The target was glucokinase from Bacillaceae.

Target sequence: MAEKWLVGVDLGGTTTKLAFISLYGEILHKWEIPTDVSDEGKNITVNIAKAIDAKLEELGHSKSEIIGIGMGHLVRLTLPLA

Starting nanobody sequence, numbered sequentially along the chain: QVQLVETGGGLVQAGGSLRLSCAASGNISSIFLMGWFRQAPGKQRELVAAIIGGDTPDYADSVKGRFTISRDNTKGSVYLQMNSLKPEDTAVYYCAAYVLGRGLKLNTYWGRGTQVTVSS

The predicted pose of the binder on its target:
């Protein structure tokens, strides 16, 4: 059975990098999305959430397997458990 | 660099309580997750409780309702109140802290551990 996961986010000005990470520090999946800086960046958080949801669906996993999100050194987001 | 020191372990009879403390020092402003893991002899280290984002606790099913994690953000300390202890809670308890750096580099820091022994 898979252990619970963390989501790592590295928000860059051009691209935002994302990863699923094990509780023991292993990168499990890695991908990126464009950073939408329009309108003072109002869509950045929504686009991160959509990207996580889409990747979970692609991999056949549910949101309940995510216990936390860390954004590099910038901003932290917390997902509630389902 | 983060250093973690656990205290509060010991020997206790079943049904008893213990309170574990973890003091963090170093670059503590960069920690995005702190938690407690445990390892019994011959078993894999397992998550017991964590605080994500400074305020959202998560617990292993085996400890829900008995254990409470809390954090003093001003001191960088995290605590585990363990009530209604059972012999199966016997393990070395480790404090952990996660820091995520640029390029999605995850740094994990672990304390030396504190022994909890629950006798029947």
């Amino acid at each position: 059975m898979a252990e619970k996961w963390l989501v790592g986010v590295d928000l860059g000005g051009t691209t935002t990098k994302l990863a699923f990470i094990s509780l023991y520090g292993e990168i499990l999946h890695k991908w990126e999305i464009p950073t939408d800086v329009s309108d003072e960046g109002k869509n950045i958080t929504v686009n991160i959430a959509k990207a996580i949801d889409a990747k979970l669906e692609e991999l056949g996993h549910s949101k309940s397997e995510i216990i936390g999100i860390g954004m590099g050194h910038l901003v932290r987001l917390t997902l509630p458990l389902a | 660099q983060v250093q973690l020191v656990e205290t509060g372990g010991g020997l206790v009879q079943a049904g008893g309580s213990l309170r574990l403390s973890c003091a963090a020092s170093g670059n503590i402003s960069s920690i995005f997750l702190m938690g407690w893991f445990r390892q019994a002899p011959g078993k894999q280290r397992e998550l017991v409780a964590a605080i994500i984002g400074g305020d959202t606790p998560d617990y292993a099913d085996s400890v829900k309702g008995r254990f409470t994690i809390s954090r003093d953000n001003t001191k960088g300390s995290v605590y585990l109140q363990m009530n209604s202890l059972k012999p199966e809670d016997t393990a070395v308890y480790y404090c952990a802290a996660y820091v995520l750096g640029r390029g999605l580099k995850l740094n994990t820091y672990w304390g030396r551990g504190t022994q909890v022994t629950v006798s029947s």

Every structure here was predicted, and every verdict on binding was computed from those structures rather than measured.

The first variant carried p.Thr108Ser in the nanobody's CDR3, and the modelled interaction got weaker. Thr108 had only grazed the target's Gly25, yet with serine the model could not place the nanobody reliably. Serine keeps the hydroxyl of threonine and gives up a methyl group. So faint a contact did not explain the loss, and the starting design remained the baseline.

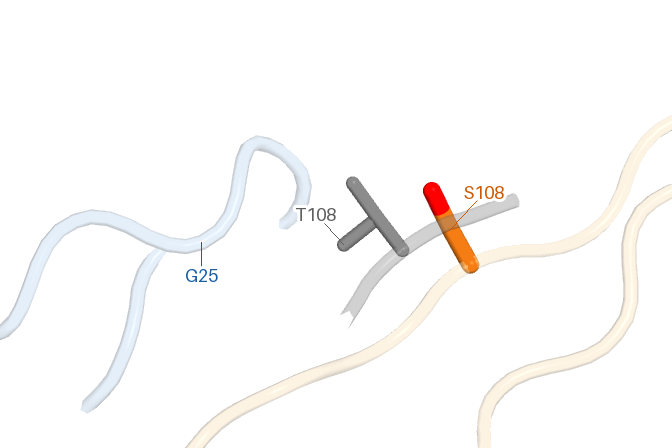
Close-up of p.Thr108Ser beside the target's Gly25, with the old side chain gray, the new one orange and target residues blue. Throughout, dashed lines are the polar contacts of just the one model drawn; the discussion ignores those that don't recur across predictions.

With p.Leu100Lys, also in CDR3, the nanobody was more likely to bind, by the model. Leu100 had rested against the target's Gly8, Gly70 and Met71, and lysine kept the latter two. Its long hydrocarbon stem can cover a surface much as leucine does. The nanobody also moved: its Leu33 traded the target's Leu6 for Ile67, and its Leu106 reached Leu6, while its Ile52 left the target's Gly68 and its Gly103 lost a backbone hydrogen bond to Asp10. The gain may have come from this resettling more than from the new charge. Lys100 entered the baseline.

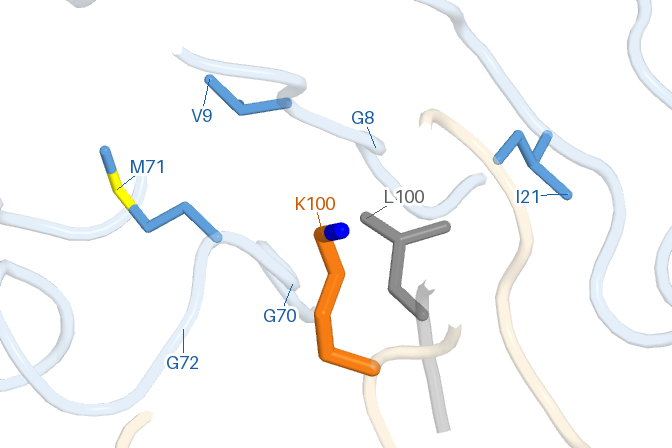
Close-up of p.Leu100Lys with the target's Gly8, Gly70 and Met71 among the residues drawn.

The swap p.Thr108Val left the modelled interaction about as strong as before. In the baseline, Thr108 brushed the target's Leu23, and valine brushed Tyr24 instead. The two side chains have nearly the same branched shape, so the hydroxyl appeared to matter little at this edge of the interface. The swap was not kept.

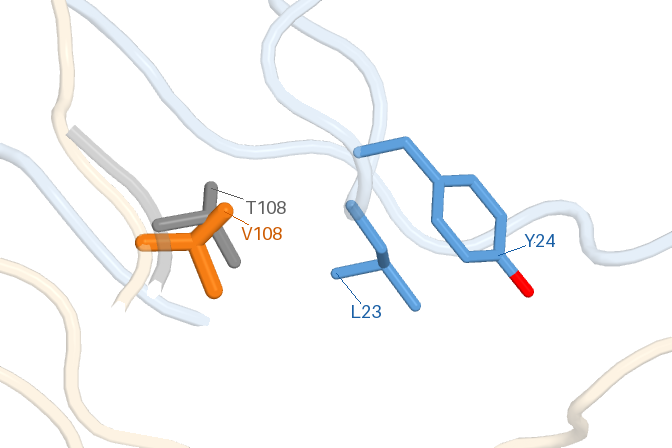
Close-up of p.Thr108Val near the target's Leu23 and Tyr24.

In CDR1, p.Leu33Val made binding less likely, by the model. Both leucine and valine lay against the target's Ile67, and the nanobody's neighboring Phe32 even gained a contact with Leu6. Valine is one carbon shorter but still hydrophobic, and the contacts offered no clear reason for the decline. The baseline kept Leu33.

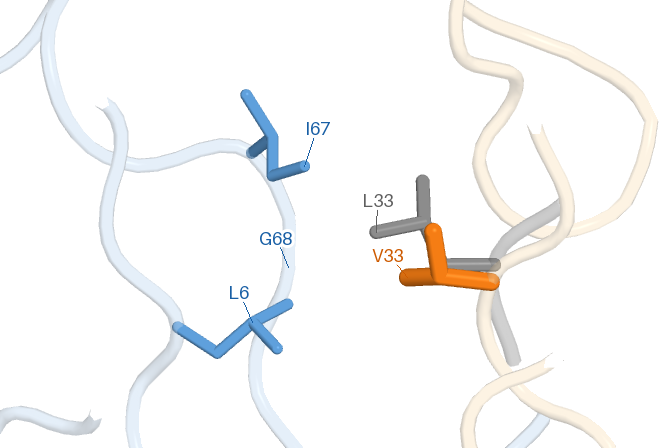
Close-up of p.Leu33Val with the target's Leu6, Ile67 and Gly68.

The modelled interaction got stronger with p.Val99Thr in CDR3. Neither residue made a consistent contact with the target, so the interface did not account for this result. Threonine replaces one methyl of valine with a hydroxyl, which might have suited the local surroundings of the loop, though that was only a guess. Thr99 was carried forward.

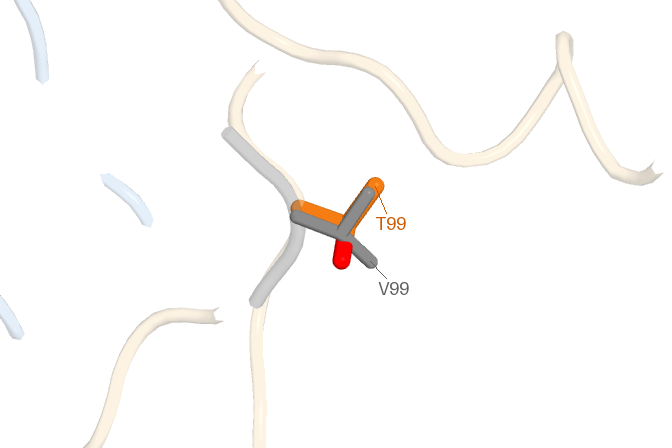
Close-up of p.Val99Thr, with no target residue near enough to be drawn.

Next came p.Phe32Asn in CDR1, which left the nanobody far less likely to bind, by the model. Phe32 had lain across the target's Gly68, Ile69 and Gly70, whereas asparagine found no lasting partner. The nanobody shifted, its Leu33 leaving Ile67 and its Lys100 leaving Gly70 and Met71, although its Leu104 picked up Gly8. Glycines leave their backbone exposed, and a broad, flat ring probably covered that stretch in a way a small polar amide could not. The baseline stood.

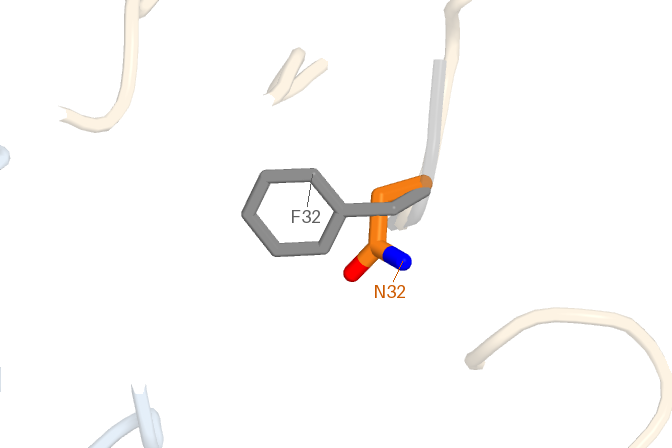
Close-up of p.Phe32Asn, with the old binder laid onto the new pose and no target residue close enough to be drawn.

For p.Ile52Thr in CDR2, the result was a stronger modelled interaction. Ile52 had pressed against the target's Ile67. The smaller threonine only skimmed it, and the nanobody's Asp58 now made contact with Ile67. One reading was that less bulk at position 52 let another part of CDR2 settle closer, so a large hydrophobic group was not needed there. This variant became the baseline.

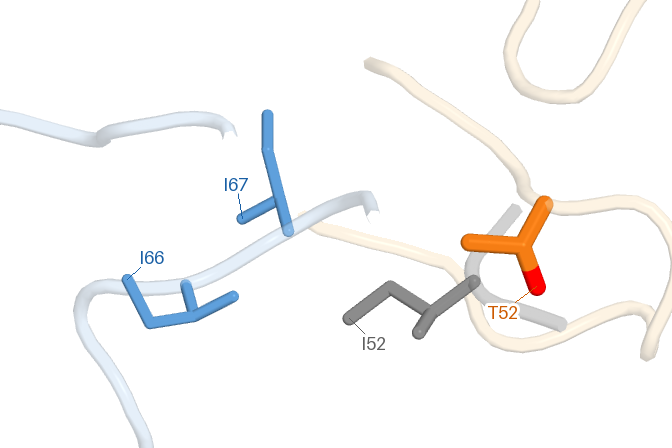
Close-up of p.Ile52Thr beside the target's Ile66 and Ile67.

The variant p.Ser29Ala/p.Phe32Ala/p.Gly103Asn, with two swaps in CDR1 and one in CDR3, made the modelled interaction much weaker. No dependable arrangement of the complex emerged. Beforehand, Ser29 had no regular partner, Gly103 lightly touched the target's Val9 and Asp10, and Phe32 covered Gly68 through Gly70. Losing the ring was a plausible cause, given the asparagine result, but replacing a glycine can also restrict a loop, and the three effects could not be separated. None of the swaps was kept.

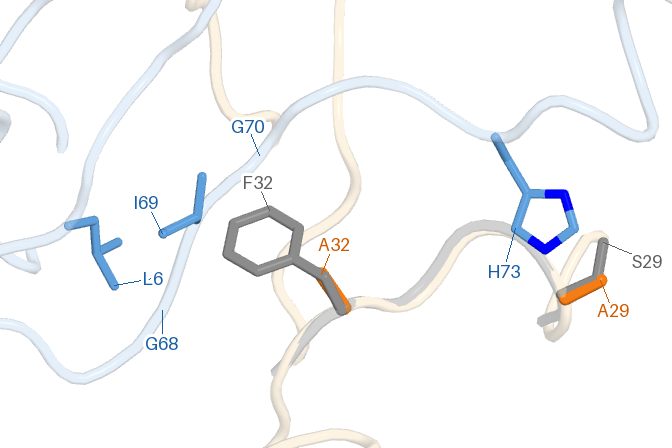
Close-up of p.Phe32Ala and p.Ser29Ala, laid onto the earlier design's pose, with the target's Leu6, Gly68, Ile69, Gly70 and His73.

By the model, p.Phe32Ile made binding far less likely. Where phenylalanine had covered the target's Gly68, Ile69 and Gly70, isoleucine made only glancing contact with the last two. Because isoleucine is strongly hydrophobic, this suggested that greasiness alone was not enough. The position seemed to need the reach and flat face of the ring, and Phe32 stayed.

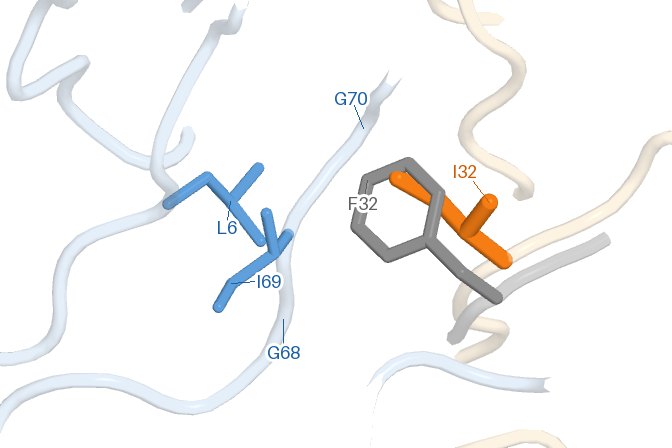
Close-up of p.Phe32Ile with the target's Leu6, Gly68, Ile69 and Gly70.

Combining a CDR2 swap with two in CDR3, p.Pro57Thr/p.Tyr98Val/p.Lys100Leu weakened the modelled interaction. Position 57 stayed clear of the target with either residue. Tyr98 had contacted the target's Leu6 and Leu23 and hydrogen bonded to the Leu23 backbone, while valine reached only Gly25. Lys100, which in this baseline hydrogen bonded to the backbone of the target's Val9, gave way to a leucine that lost that bond and Gly72 but gained Gly8.

The nanobody also repositioned. Its Phe32 and Leu33 moved onto the target's Leu6, giving up Gly68 and Ile67 respectively, and its Phe37 left Leu23. The missing tyrosine was a reasonable suspect, but this variant could not isolate it. The baseline was unchanged.

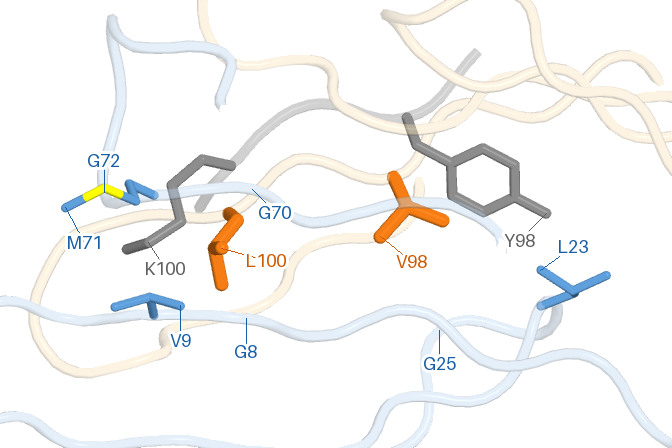
Close-up of p.Lys100Leu and p.Tyr98Val with target residues including Gly8, Val9, Leu23, Gly25 and Gly70.

The variant p.Pro57Thr/p.Asp58Asn/p.Thr108Val, spanning CDR2 and CDR3, was more likely to bind, by the model. Asp58 had formed a salt bridge with the target's Lys4 and touched Ile67, and the neutral asparagine kept only the Ile67 contact. Thr57 had no stable partner, while Val108 skimmed both Leu23 and Tyr24 of the target. The salt bridge was evidently dispensable in this combination, perhaps because charge pairs exposed to water often contribute little. No single swap could take the credit, and all three joined the baseline.

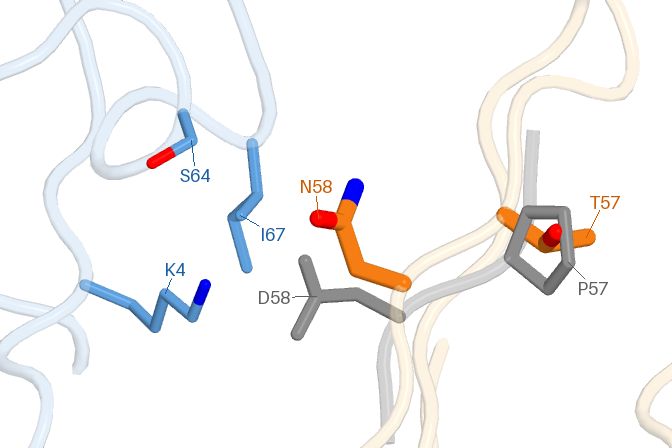
Close-up of p.Asp58Asn and p.Pro57Thr with the target's Lys4, Ser64 and Ile67.

A much weaker modelled interaction followed p.Leu33Asn. Leucine's nonpolar contact with the target's Ile67 was replaced by a hydrogen bond to that residue's backbone. The nanobody's Phe37 also lost the target's Tyr24, which its Val108 now contacted. An amide must shed water to enter a hydrophobic patch, and one new hydrogen bond probably did not repay that cost. The swap was dropped.

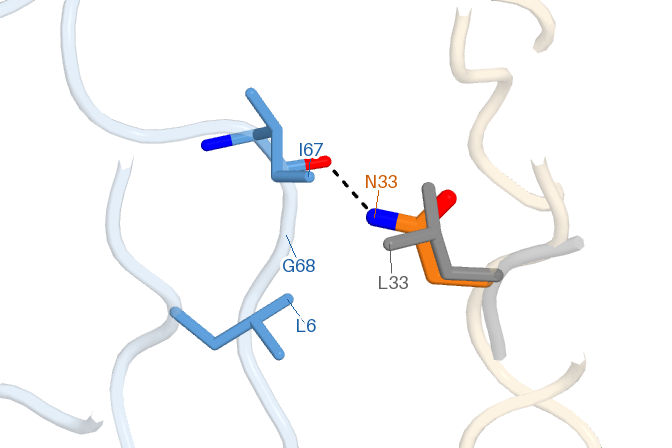
Close-up of p.Leu33Asn with the target's Leu6, Ile67 and Gly68.

Made on its own, p.Lys100Leu produced no real change in the predicted likelihood of binding. Leucine matched lysine's contacts with the target's Gly70, Met71 and Gly72 and added Gly8. Among the changes elsewhere, the nanobody's Tyr59 gained a backbone hydrogen bond to Lys4, and its Leu104 traded Ala19 for Gly8. Lysine's earlier advantage thus seemed to depend on the surrounding sequence, with a long nonpolar stretch serving here whether or not it ended in a charge. Lys100 remained in the baseline.

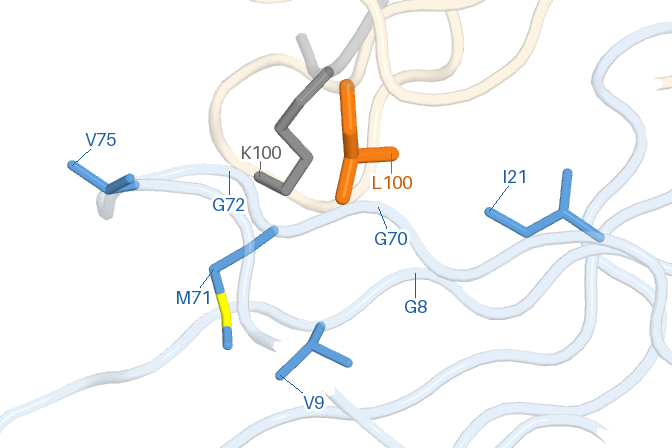
Close-up of p.Lys100Leu with target residues including Gly8, Gly70, Met71 and Gly72.

With p.Tyr98Lys, the modelled interaction got far weaker. Tyr98 had set its ring against the target's Leu6 and Leu23 while hydrogen bonding to the Leu23 backbone, and with lysine the model found no trustworthy placement for the nanobody. A flexible, charged chain was probably a poor substitute for a rigid ring beside two leucines. This supported the earlier suspicion about valine at the same position, and Tyr98 was retained.

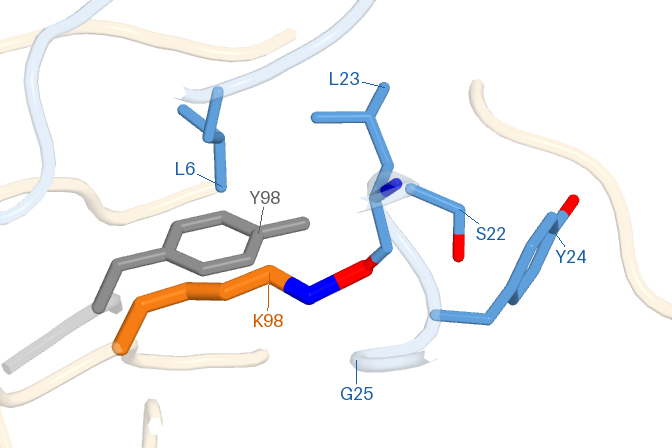
Close-up of p.Tyr98Lys with the target's Leu6, Ser22, Leu23, Tyr24 and Gly25.

The swap p.Leu33Phe left the nanobody less likely to bind, by the model. Phenylalanine kept leucine's contact with the target's Ile67 and extended to Leu6 and Gly68, but the nanobody's Phe32 lost Gly68. The added ring may have intruded on its neighbor's space, so that touching more of the target did not give a better fit. The baseline kept leucine.

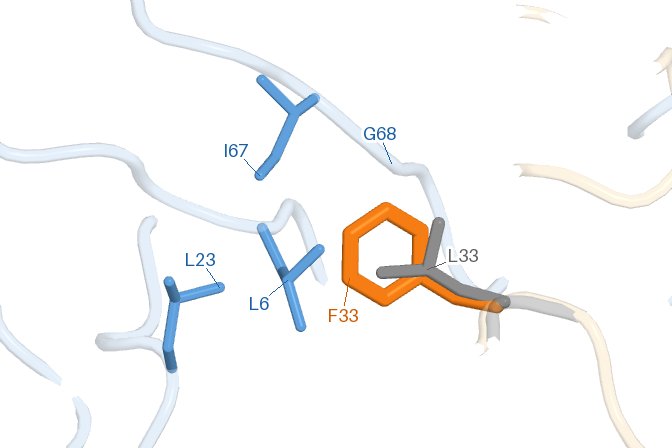
Close-up of p.Leu33Phe with the target's Leu6, Leu23, Ile67 and Gly68.

When p.Leu33Val was tried on this newer baseline, the modelled interaction was essentially unchanged. Valine again preserved the contact with the target's Ile67. The nanobody's Phe32, Ala50 and Asn58 gained contacts with Leu6, Ile67 and Lys4 respectively, while its Phe37 lost Tyr24. The altered CDR2 may have compensated for the shorter side chain, which would explain why the same swap had cost more before. It was not adopted.

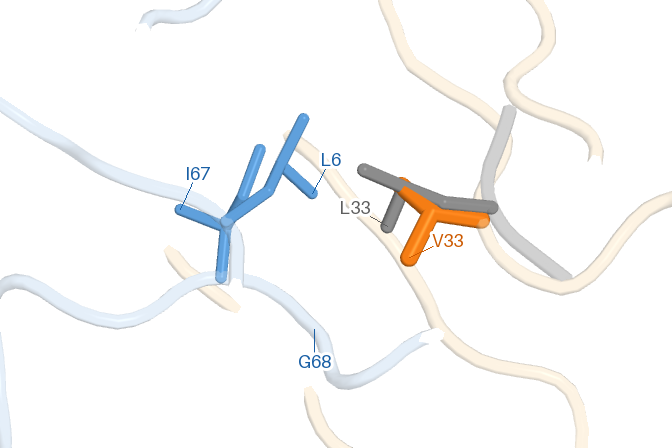
Close-up of p.Leu33Val with the target's Leu6, Ile67 and Gly68.

The best design overall carried p.Ile52Thr/p.Pro57Thr/p.Asp58Asn/p.Val99Thr/p.Leu100Lys/p.Thr108Val. By the model, it was far more likely to bind than the starting nanobody, and its interface was predicted with confidence.

Its sequence was: QVQLVETGGGLVQAGGSLRLSCAASGNISSIFLMGWFRQAPGKQRELVAAITGGDTTNYADSVKGRFTISRDNTKGSVYLQMNSLKPEDTAVYYCAAYTKGRGLKLNVYWGRGTQVTVSS

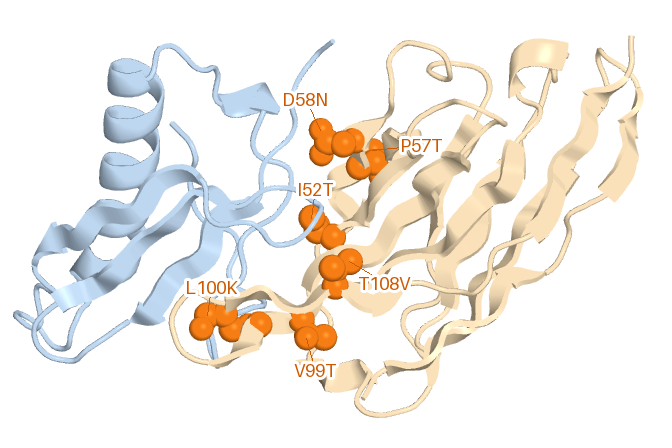
The whole final complex, with the target pale blue, the nanobody pale orange and the side chains that differ from the start shown as orange spheres.

Taken together, the predictions favored a largely hydrophobic interface built around two aromatic nanobody residues: Phe32 over the target's Gly68 through Gly70, and Tyr98 against Leu6 and Leu23 with a hydrogen bond to the Leu23 backbone. They favored a medium aliphatic side chain at position 33 against the target's Ile67, with leucine the most dependable. Position 100 accepted a long side chain, lysine or leucine, along the target's Gly70 through Gly72. Threonine was preferred at 52 and 99, threonine or valine served at 108, and position 58 did not need a negative charge in the best combination.

Other nanobody residues carried contacts but were never varied. Leu104 lay across the target's strands at Val9, Asp10, Lys17 through Ala19 and Lys30, and Leu106 met Leu6 and Ile21. The framework residues Phe37, Arg45, Leu47 and Trp110 gathered around the target's Leu23 and Tyr24. The swaps to avoid, by these predictions, were those that removed the ring at 32 or 98, put a polar or bulky aromatic side chain at 33, or trimmed 108 to serine.